# Mutating a minibinder against a bacterial DUF4298 protein

A methionine sits among tyrosines and charged side chains on a mostly helical face of the target, a bacterial DUF4298 domain-containing protein. Facing it is a minibinder of 67 residues.

Target sequence: MEQIERIRHMEELLDETEKVVQDLSVAIERYEKIKDKINELVSYYESPLWMEDYRDDEKGKLPKNLKRGVLSEDAVYNLLSELKNIEDKIGII

Starting binder: SAREQEIRILESILENLTDQFYRVVEVRRRMRHEEGSAPPELDDALIELGSQMTAIKKRIRELKAAA

Backbone model:
């Protein structure tokens, strides 16, 4: 009884661990595939263009129907901060 | 090589400017959250730092492409 219960419990832990490992593998592959696009977004944020576009948005110069969440005050900053925290936790640098 | 040394120097400068850029971002962001606004001089500083960083990134790409 105790042996069987132990084996069942460890099998559940194996199954849970396998799912997490698979999800991490897929996420890392997706990150690697999009890394150049992330760098392009970072370059835009670090260029004078982001602030110029932000100012024009504040002045009402951009079309009202333009989707522009990238120009919200904290969107790119918060995303990059979160990405750095994740990279530090997993040792991706 | 002289090219590799120039690249390393530029990368060091870029790293320093990038650190300055994000320190200004953090000050500006904090002031806007706590005080509702930030001096427009901070916007101008971000534009200037970004222009310098863009120029250095371009120079590094040119040096690497010439190899």
């Amino acid at each position: 009884m105790e042996q069987i219960e132990r084996i069942r419990h460890m099998e559940e832990l194996l199954d849970e661990t396998e799912k997490v490992v698979q999800d991490l593998s897929v996420a890392i592959e997706r990150y690697e595939k999009i890394k150049d696009k992330i760098n392009e977004l970072v370059s835009y944020y670090e260029s004078p263009l982001w602030m110029e576009d932000y100012r024009d948005d504040e002045k009402g110069k951009l079309p009202k129907n333009l989707k522009r969440g990238v120009l919200s005050e904290d969107a790119v900053y918060n995303l990059l901060s979160e990405l750095k925290n994740i990279e530090d936790k997993i040792g991706i640098i | 090589s002289a090219r590799e040394q120039e690249i390393r120097i530029l990368e060091s400068i870029l790293e320093n400017l990038t650190d300055q850029f994000y320190r200004v971002v953090e000050v500006r962001r904090r002031m806007r959250h706590e005080e509702g606004s930030a001096p427009p001089e901070l916007d101008d500083a971000l534009i200037e730092l970004g222009s310098q960083m863009t120029a250095i990134k371009k120079r590094i790409r040119e040096l690497k492409a010439a190899a």

That methionine, target M51, meets both binder helices. Helix 1 also runs past target Y45, E46 and Y77 and an acidic loop carrying E73 and D74, while helix 2 reaches target E46, P48 and R55. Every structure here, and every verdict on whether binding rises, falls or holds, is computed rather than measured. Each design adds binder mutations to the running best, which is initially the starting binder.

1. In which direction does F21Y+D44N push predicted binding? Result: Sharply downward. In the starting binder, F21 rests against target Y45 and E46, and D44 forms a salt bridge with target R55. The variant has no reliable modelled position. Burying a new hydroxyl at 21 or removing the charge at 44 could each be responsible.

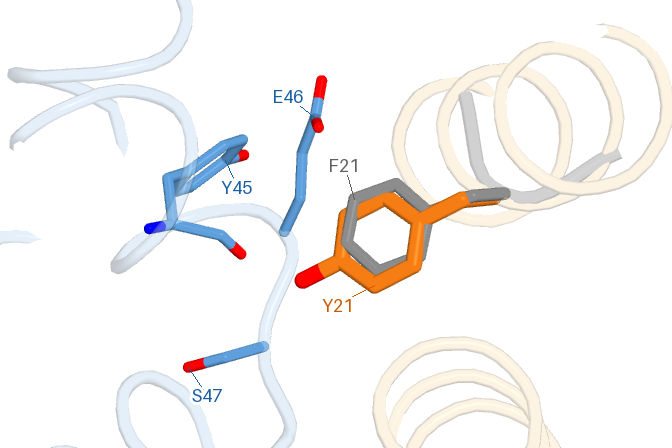
F21Y overlaid on the earlier pose, with the old side chain gray, the new one orange, and target Y45, E46 and S47 blue. The close-ups each come from a single predicted structure, whose polar contacts are dashed; a bond that most other predictions lack is treated as absent in the text.

2. Is the R28L+R32H variant predicted to be a stronger binder? Result: No, a far weaker one. Both helix 1 arginines pair with target E73, and R28 also lies against target M51. L28 only grazes those residues, while H32 keeps contact with E73 through packing and a hydrogen bond. Losing positive charge and reach beside the acidic loop is a plausible cause.

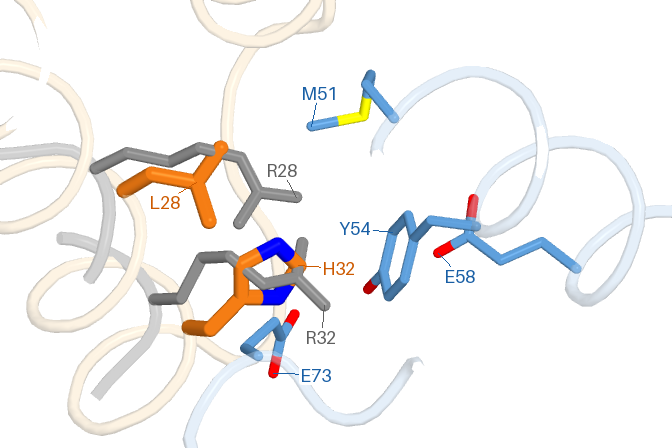
R28L+R32H with target M51, Y54, E58 and E73.

3. Is R29Q+D43Q likely to make the binder stickier toward the target? Result: No, it is predicted to be much less sticky. Binder R29 pairs with target D74, leans on Y77 and hydrogen-bonds to N78. Binder D43 touches target M51 and pairs with R55. Neutral glutamines cannot form salt bridges, which may explain why the variant cannot be placed with confidence.

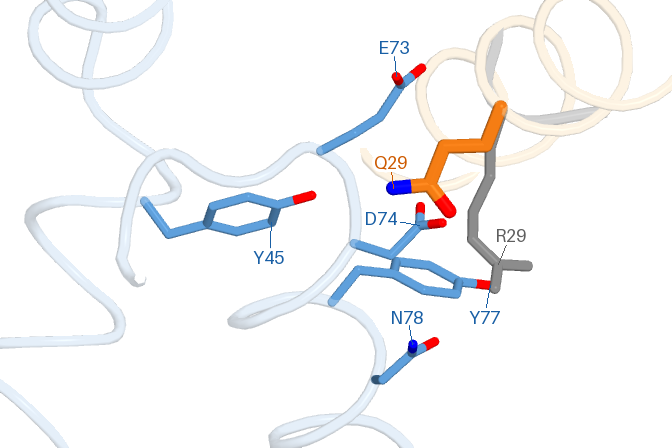
R29Q overlaid on the earlier pose, near target D74, Y77 and N78.

4. Is predicted binding impaired by I47D+S51W? Result: Yes, severely. On helix 2, I47 covers target P48 and M51, and binder S51 just brushes P48. The variant's placement is uncertain, but aspartate would put a charge against nonpolar side chains, and tryptophan may not fit where serine does.

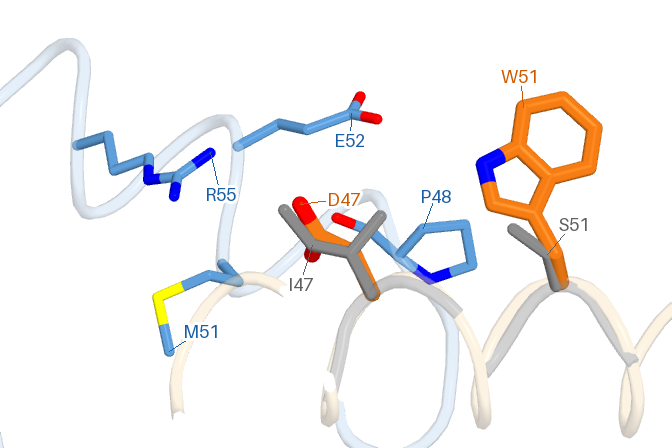
I47D+S51W overlaid on the earlier pose, near target P48, M51, E52 and R55.

5. Is this binder improved by E15A+R32M? Result: It appears so in the prediction, and this design becomes the running best. Binder M32 still lies against target E73 but gives up arginine's salt bridge, suggesting that this position can do without a charge. Binder position 15 has no lasting target contact before or after. The contacts do not explain the gain.

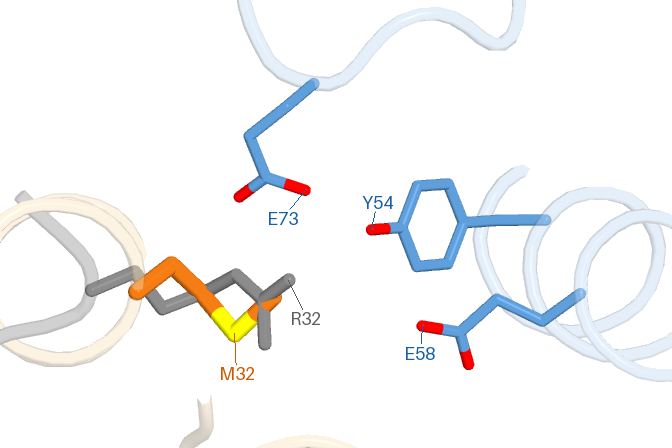
R32M with target Y54, E58 and E73.

6. Would M53F+K57E be considered an affinity-maturing change? Result: No, it greatly erodes predicted affinity. Both original helix 2 residues engage target E46, M53 by packing and K57 through a salt bridge. No dependable complex emerges for the variant. Glutamate at 57 would probably repel E46, and a rigid ring at 53 may fit less readily than flexible methionine.

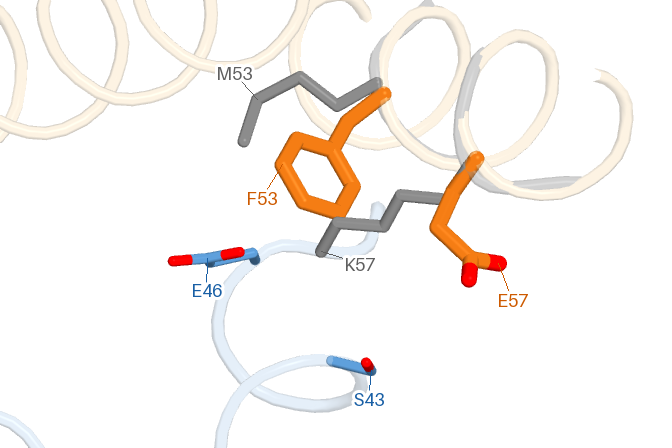
M53F+K57E overlaid on the earlier pose, near target S43 and E46.

7. In which direction does R29L+D43V push modelled binding? Result: Downward. Binder L29 touches target E73, D74 and Y77 but lacks arginine's salt bridge to D74. Binder V43 keeps contact with target M51 and adds R55, while binder R28 slips off M51. The new nonpolar contacts seem a poor exchange on so charged a surface.

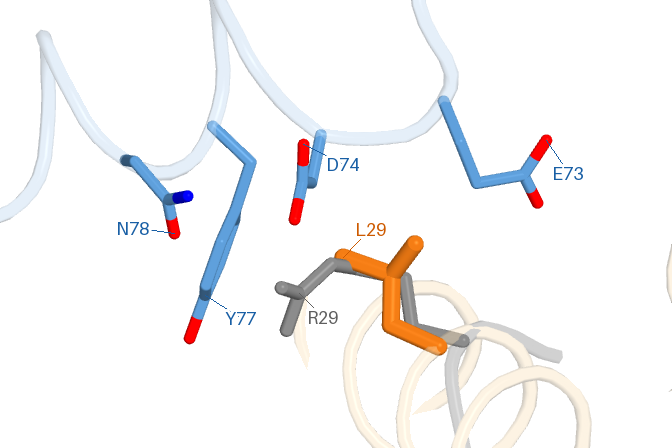
R29L with target E73, D74, Y77 and N78.

8. Is the R29I+K57P variant expected to be a stronger binder? Result: No, a much weaker one. The mutations remove the binder charges that pair with target D74 and E46, and the binding arrangement becomes unclear. Proline also lacks the backbone hydrogen-bond donor that a helix relies on, so it may distort helix 2.

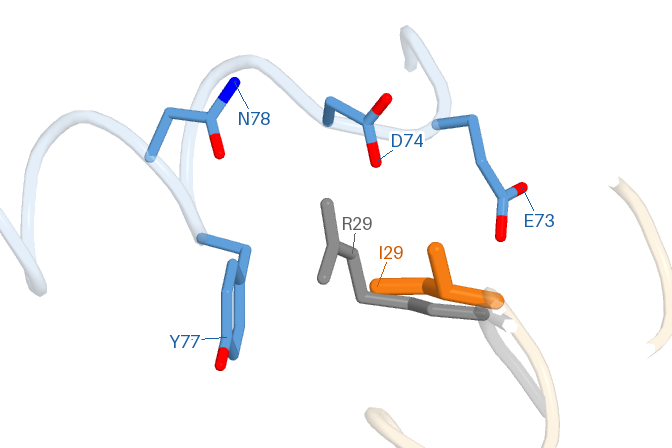
R29I overlaid on the earlier pose, near target E73, D74, Y77 and N78.

9. Is P40E+L46V likely to make the binder stickier? Result: Yes, it is predicted to be stickier, and both mutations join the running best. Binder P40 makes no consistent target contact, whereas E40 forms a salt bridge with target R55. Binder V46 settles against target M51, which L46 only skims. Charge pairing, closer packing or both could supply the gain.

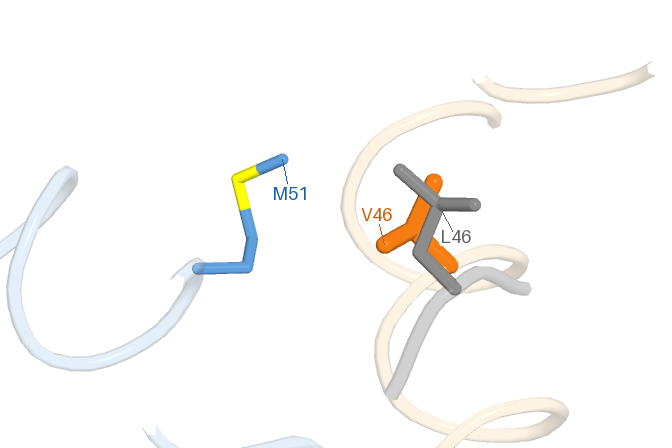
L46V with target M51.

10. Is computed binding impaired by E26Y+I47V? Result: Yes, it is impaired. Binder E26 rests against and hydrogen-bonds to target Y77, which Y26 hardly meets. Binder I47 spans target P48, M51, E52 and R55, but the smaller valine retains only M51. These losses apparently outweigh a new hydrogen bond from binder R29 to the backbone of target E73.

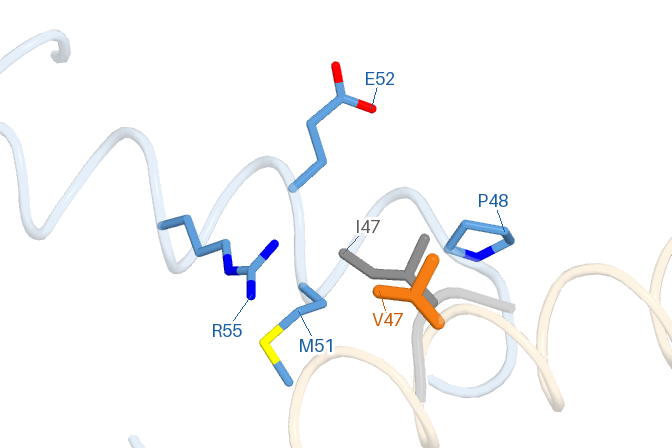
I47V with target P48, M51, E52 and R55.

11. Is this binder improved by G50E+K57M? Result: It appears not; predicted binding worsens greatly. Binder G50 lightly contacts target E46, S47 and P48, where a glutamate could bring crowding and repulsion. Methionine at 57 cannot keep lysine's salt bridge to E46. Without a trustworthy model of the complex, both explanations remain tentative.

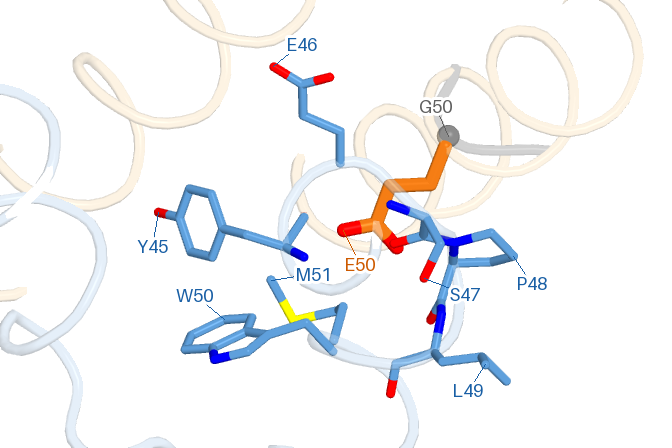
G50E overlaid on the earlier pose, near target E46, S47 and P48.

12. Would D44L+K57I count as an affinity-maturing change? Result: No, predicted affinity falls steeply. Binder D44 and K57 tie separate parts of helix 2 to target R55 and E46. Hydrophobic replacements cannot make those ionic links, which may be why the variant finds no convincing fit.

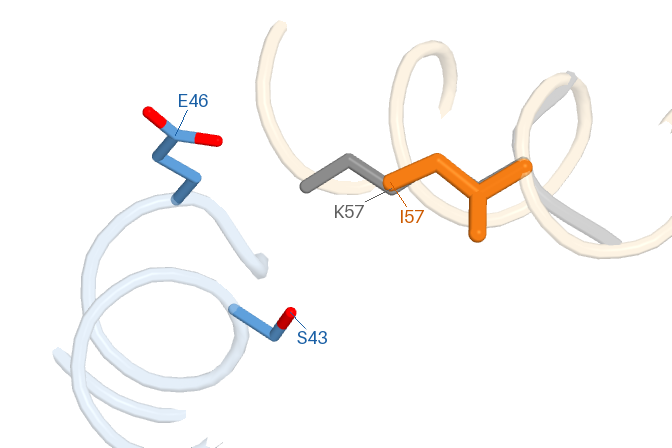
K57I overlaid on the earlier pose, near target S43 and E46.

13. In which direction does Y22A+M53H push predicted binding? Result: Far downward. Binder Y22 lies across target Y45 and E46 and hydrogen-bonds to E46, which binder M53 also touches. The new contacts cannot be read reliably. Alanine removes both ring and hydroxyl, probably leaving a gap, and histidine may imitate methionine's packing poorly.

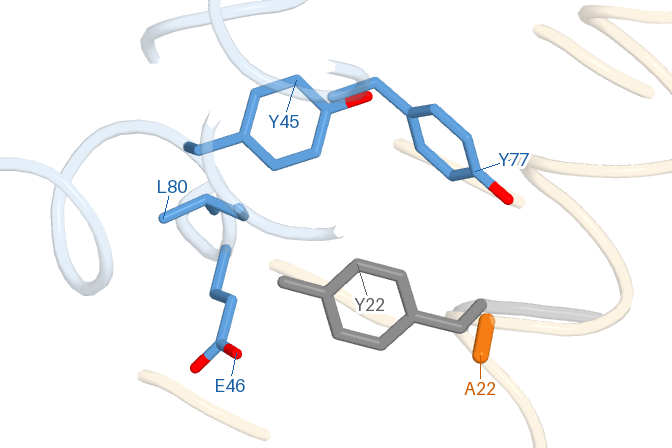
Y22A overlaid on the earlier pose, near target Y45, E46, Y77 and L80.

14. Is the R30G+D43Y variant predicted to be a stronger binder? Result: Yes, stronger, and it becomes the running best. Binder Y43 keeps aspartate's contacts with target M51 and R55, extends to Y54 and hydrogen-bonds to E58. Binder position 30 has no stable target partner in either form, and binder R29 loses a hydrogen bond to target N78. Tyrosine's broader reach offers an explanation, though its effect is not separated from that of R30G.

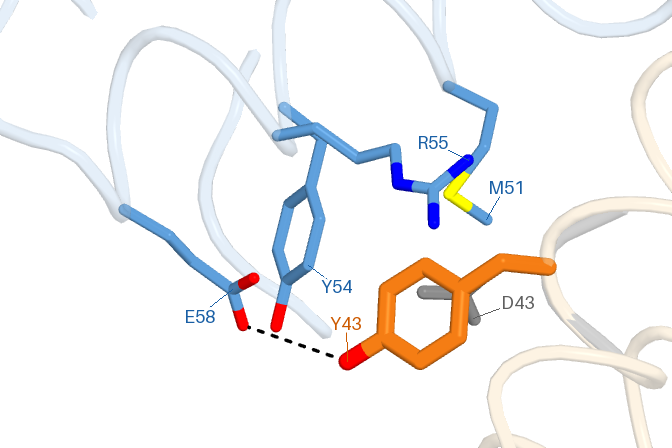
D43Y with target M51, Y54, R55 and E58.

15. Is M32R+Y43D likely to make the binder stickier? Result: No, it is predicted to be less sticky. Restored binder R32 pairs with target E58 and E73 and hydrogen-bonds to Y54. Binder D43 pairs with target R55 but loses tyrosine's contacts with Y54 and E58. Extra salt bridges evidently need not help, perhaps because pulling charges out of water costs more than they repay here.

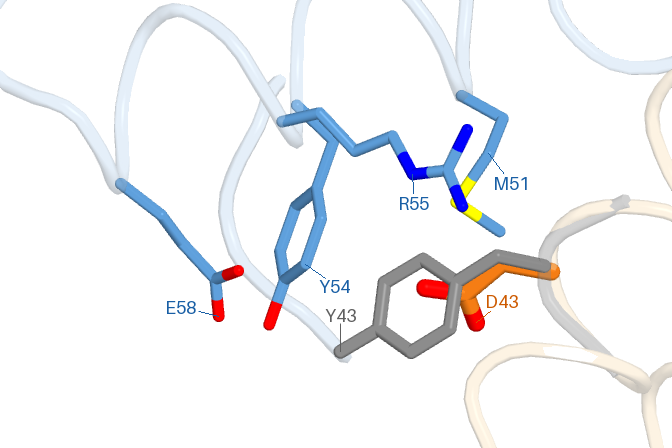
Y43D with target M51, Y54, R55 and E58.

16. Is modelled binding impaired by V25Y+E40Q? Result: Yes, heavily. Compact binder V25 nestles against target Y77, where another tyrosine may be too bulky. Glutamine at 40 removes the binder charge that pairs with target R55. The variant has no well-defined position from which to judge either effect.

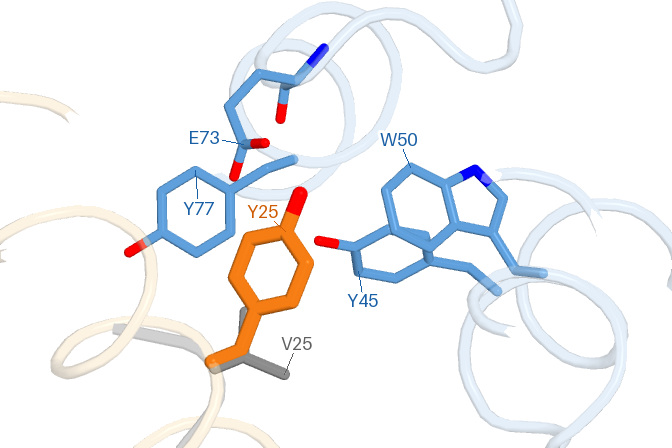
V25Y overlaid on the earlier pose, near target Y45, W50, E73 and Y77.

17. Is this binder improved by R28Y+G50N? Result: It appears not; computed binding is far worse. Tyrosine cannot reproduce the salt bridge from binder R28 to target E73, and asparagine adds bulk where binder G50 approaches target E46, S47 and P48. Either could account for the poorly determined complex.

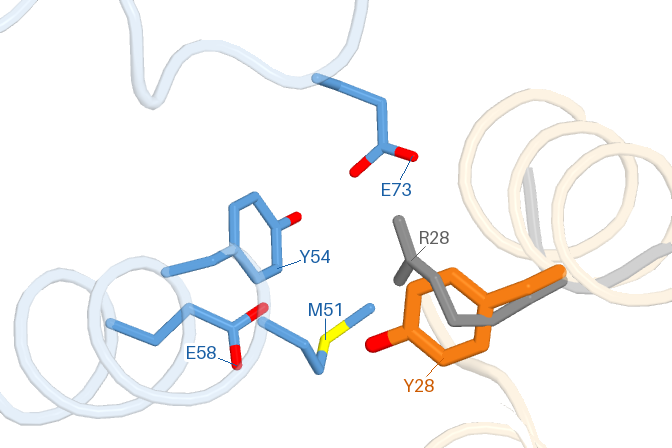
R28Y overlaid on the earlier pose, near target M51, Y54, E58 and E73.

18. Would V25A+R28L be considered an affinity-maturing change? Result: No, it badly erodes predicted affinity. The modelled placement is again doubtful. Alanine may be too short to replace binder V25 against target Y77, and leucine at 28 forfeits the charge that pairs with target E73, as it does in design 2.

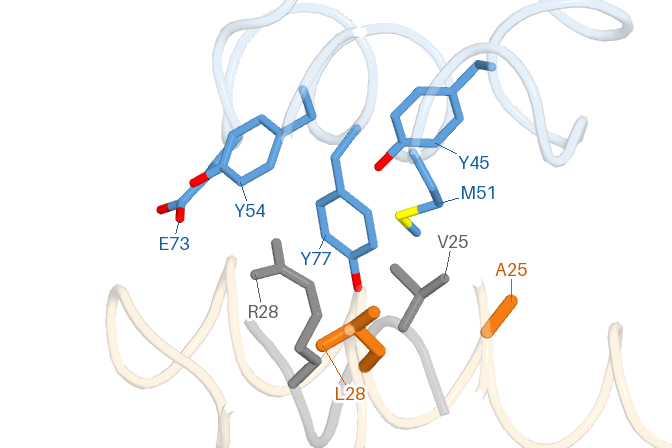
V25A+R28L with target Y45, M51, Y54, E73 and Y77.

19. In which direction does Y43F+I47L push predicted binding? Result: Downward. Binder F43 preserves the ring contacts with target M51, Y54 and R55 but has no hydroxyl to offer E58. Binder L47 keeps target P48 and M51 but loses E52. Elsewhere, binder D44 loses its salt bridge to target R55, while binder R29 gains a hydrogen bond to the backbone of target E73. Even conservative mutations seem able to loosen the fit of helix 2.

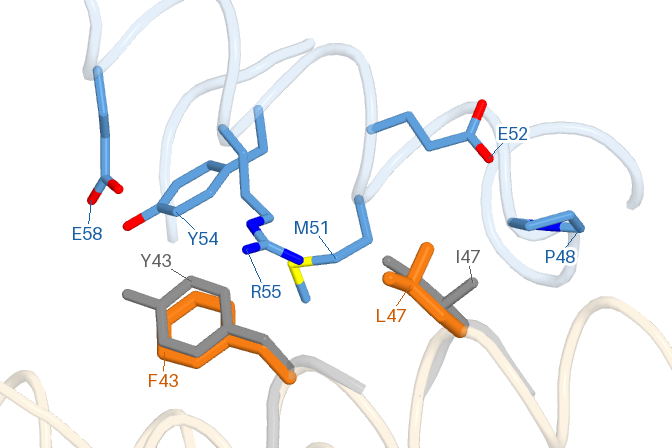
Y43F+I47L with target P48, M51, E52, Y54, R55 and E58.

The overall best is design 14, which carries E15A+R30G+R32M+P40E+D43Y+L46V. It is predicted to bind far better than the starting binder, and its interface is modelled with confidence.

Final binder: SAREQEIRILESILANLTDQFYRVVEVRRGMMHEEGSAPEELYDAVIELGSQMTAIKKRIRELKAAA

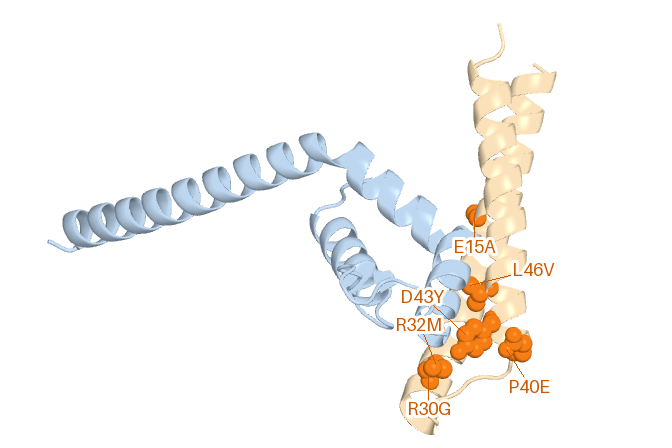
The final complex, with the target pale blue, the binder pale orange and side chains that differ from the start as orange spheres.

What does this target want from a binder? Because the mutations come in pairs, preferences at single positions are inferences. On binder helix 1, the predictions favor aromatic F21 and Y22 against target Y45 and E46, with compact V25 and hydrogen-bonding E26 against target Y77. They favor arginines at 28 and 29 facing target E73 and D74, while uncharged methionine serves at 32. Binder H33 also hydrogen-bonds to target D74 but is untested.

On binder helix 2, the predictions favor acidic residues at 40 and 44 for target R55, and a tyrosine at 43 whose ring covers target M51, Y54 and R55 while its hydroxyl reaches E58. Branched, nonpolar V46 and I47 on the binder suit target M51, and binder M53 and K57 suit target E46.

The predictions disfavor removing the binder's charges at 28, 29, 44 or 57, adding bulk at 25 or 50, and trimming or reshaping the side chains at 22, 25, 43 and 47. The favored interface packs closely around the target's methionine and tyrosines and matches selected charges around them.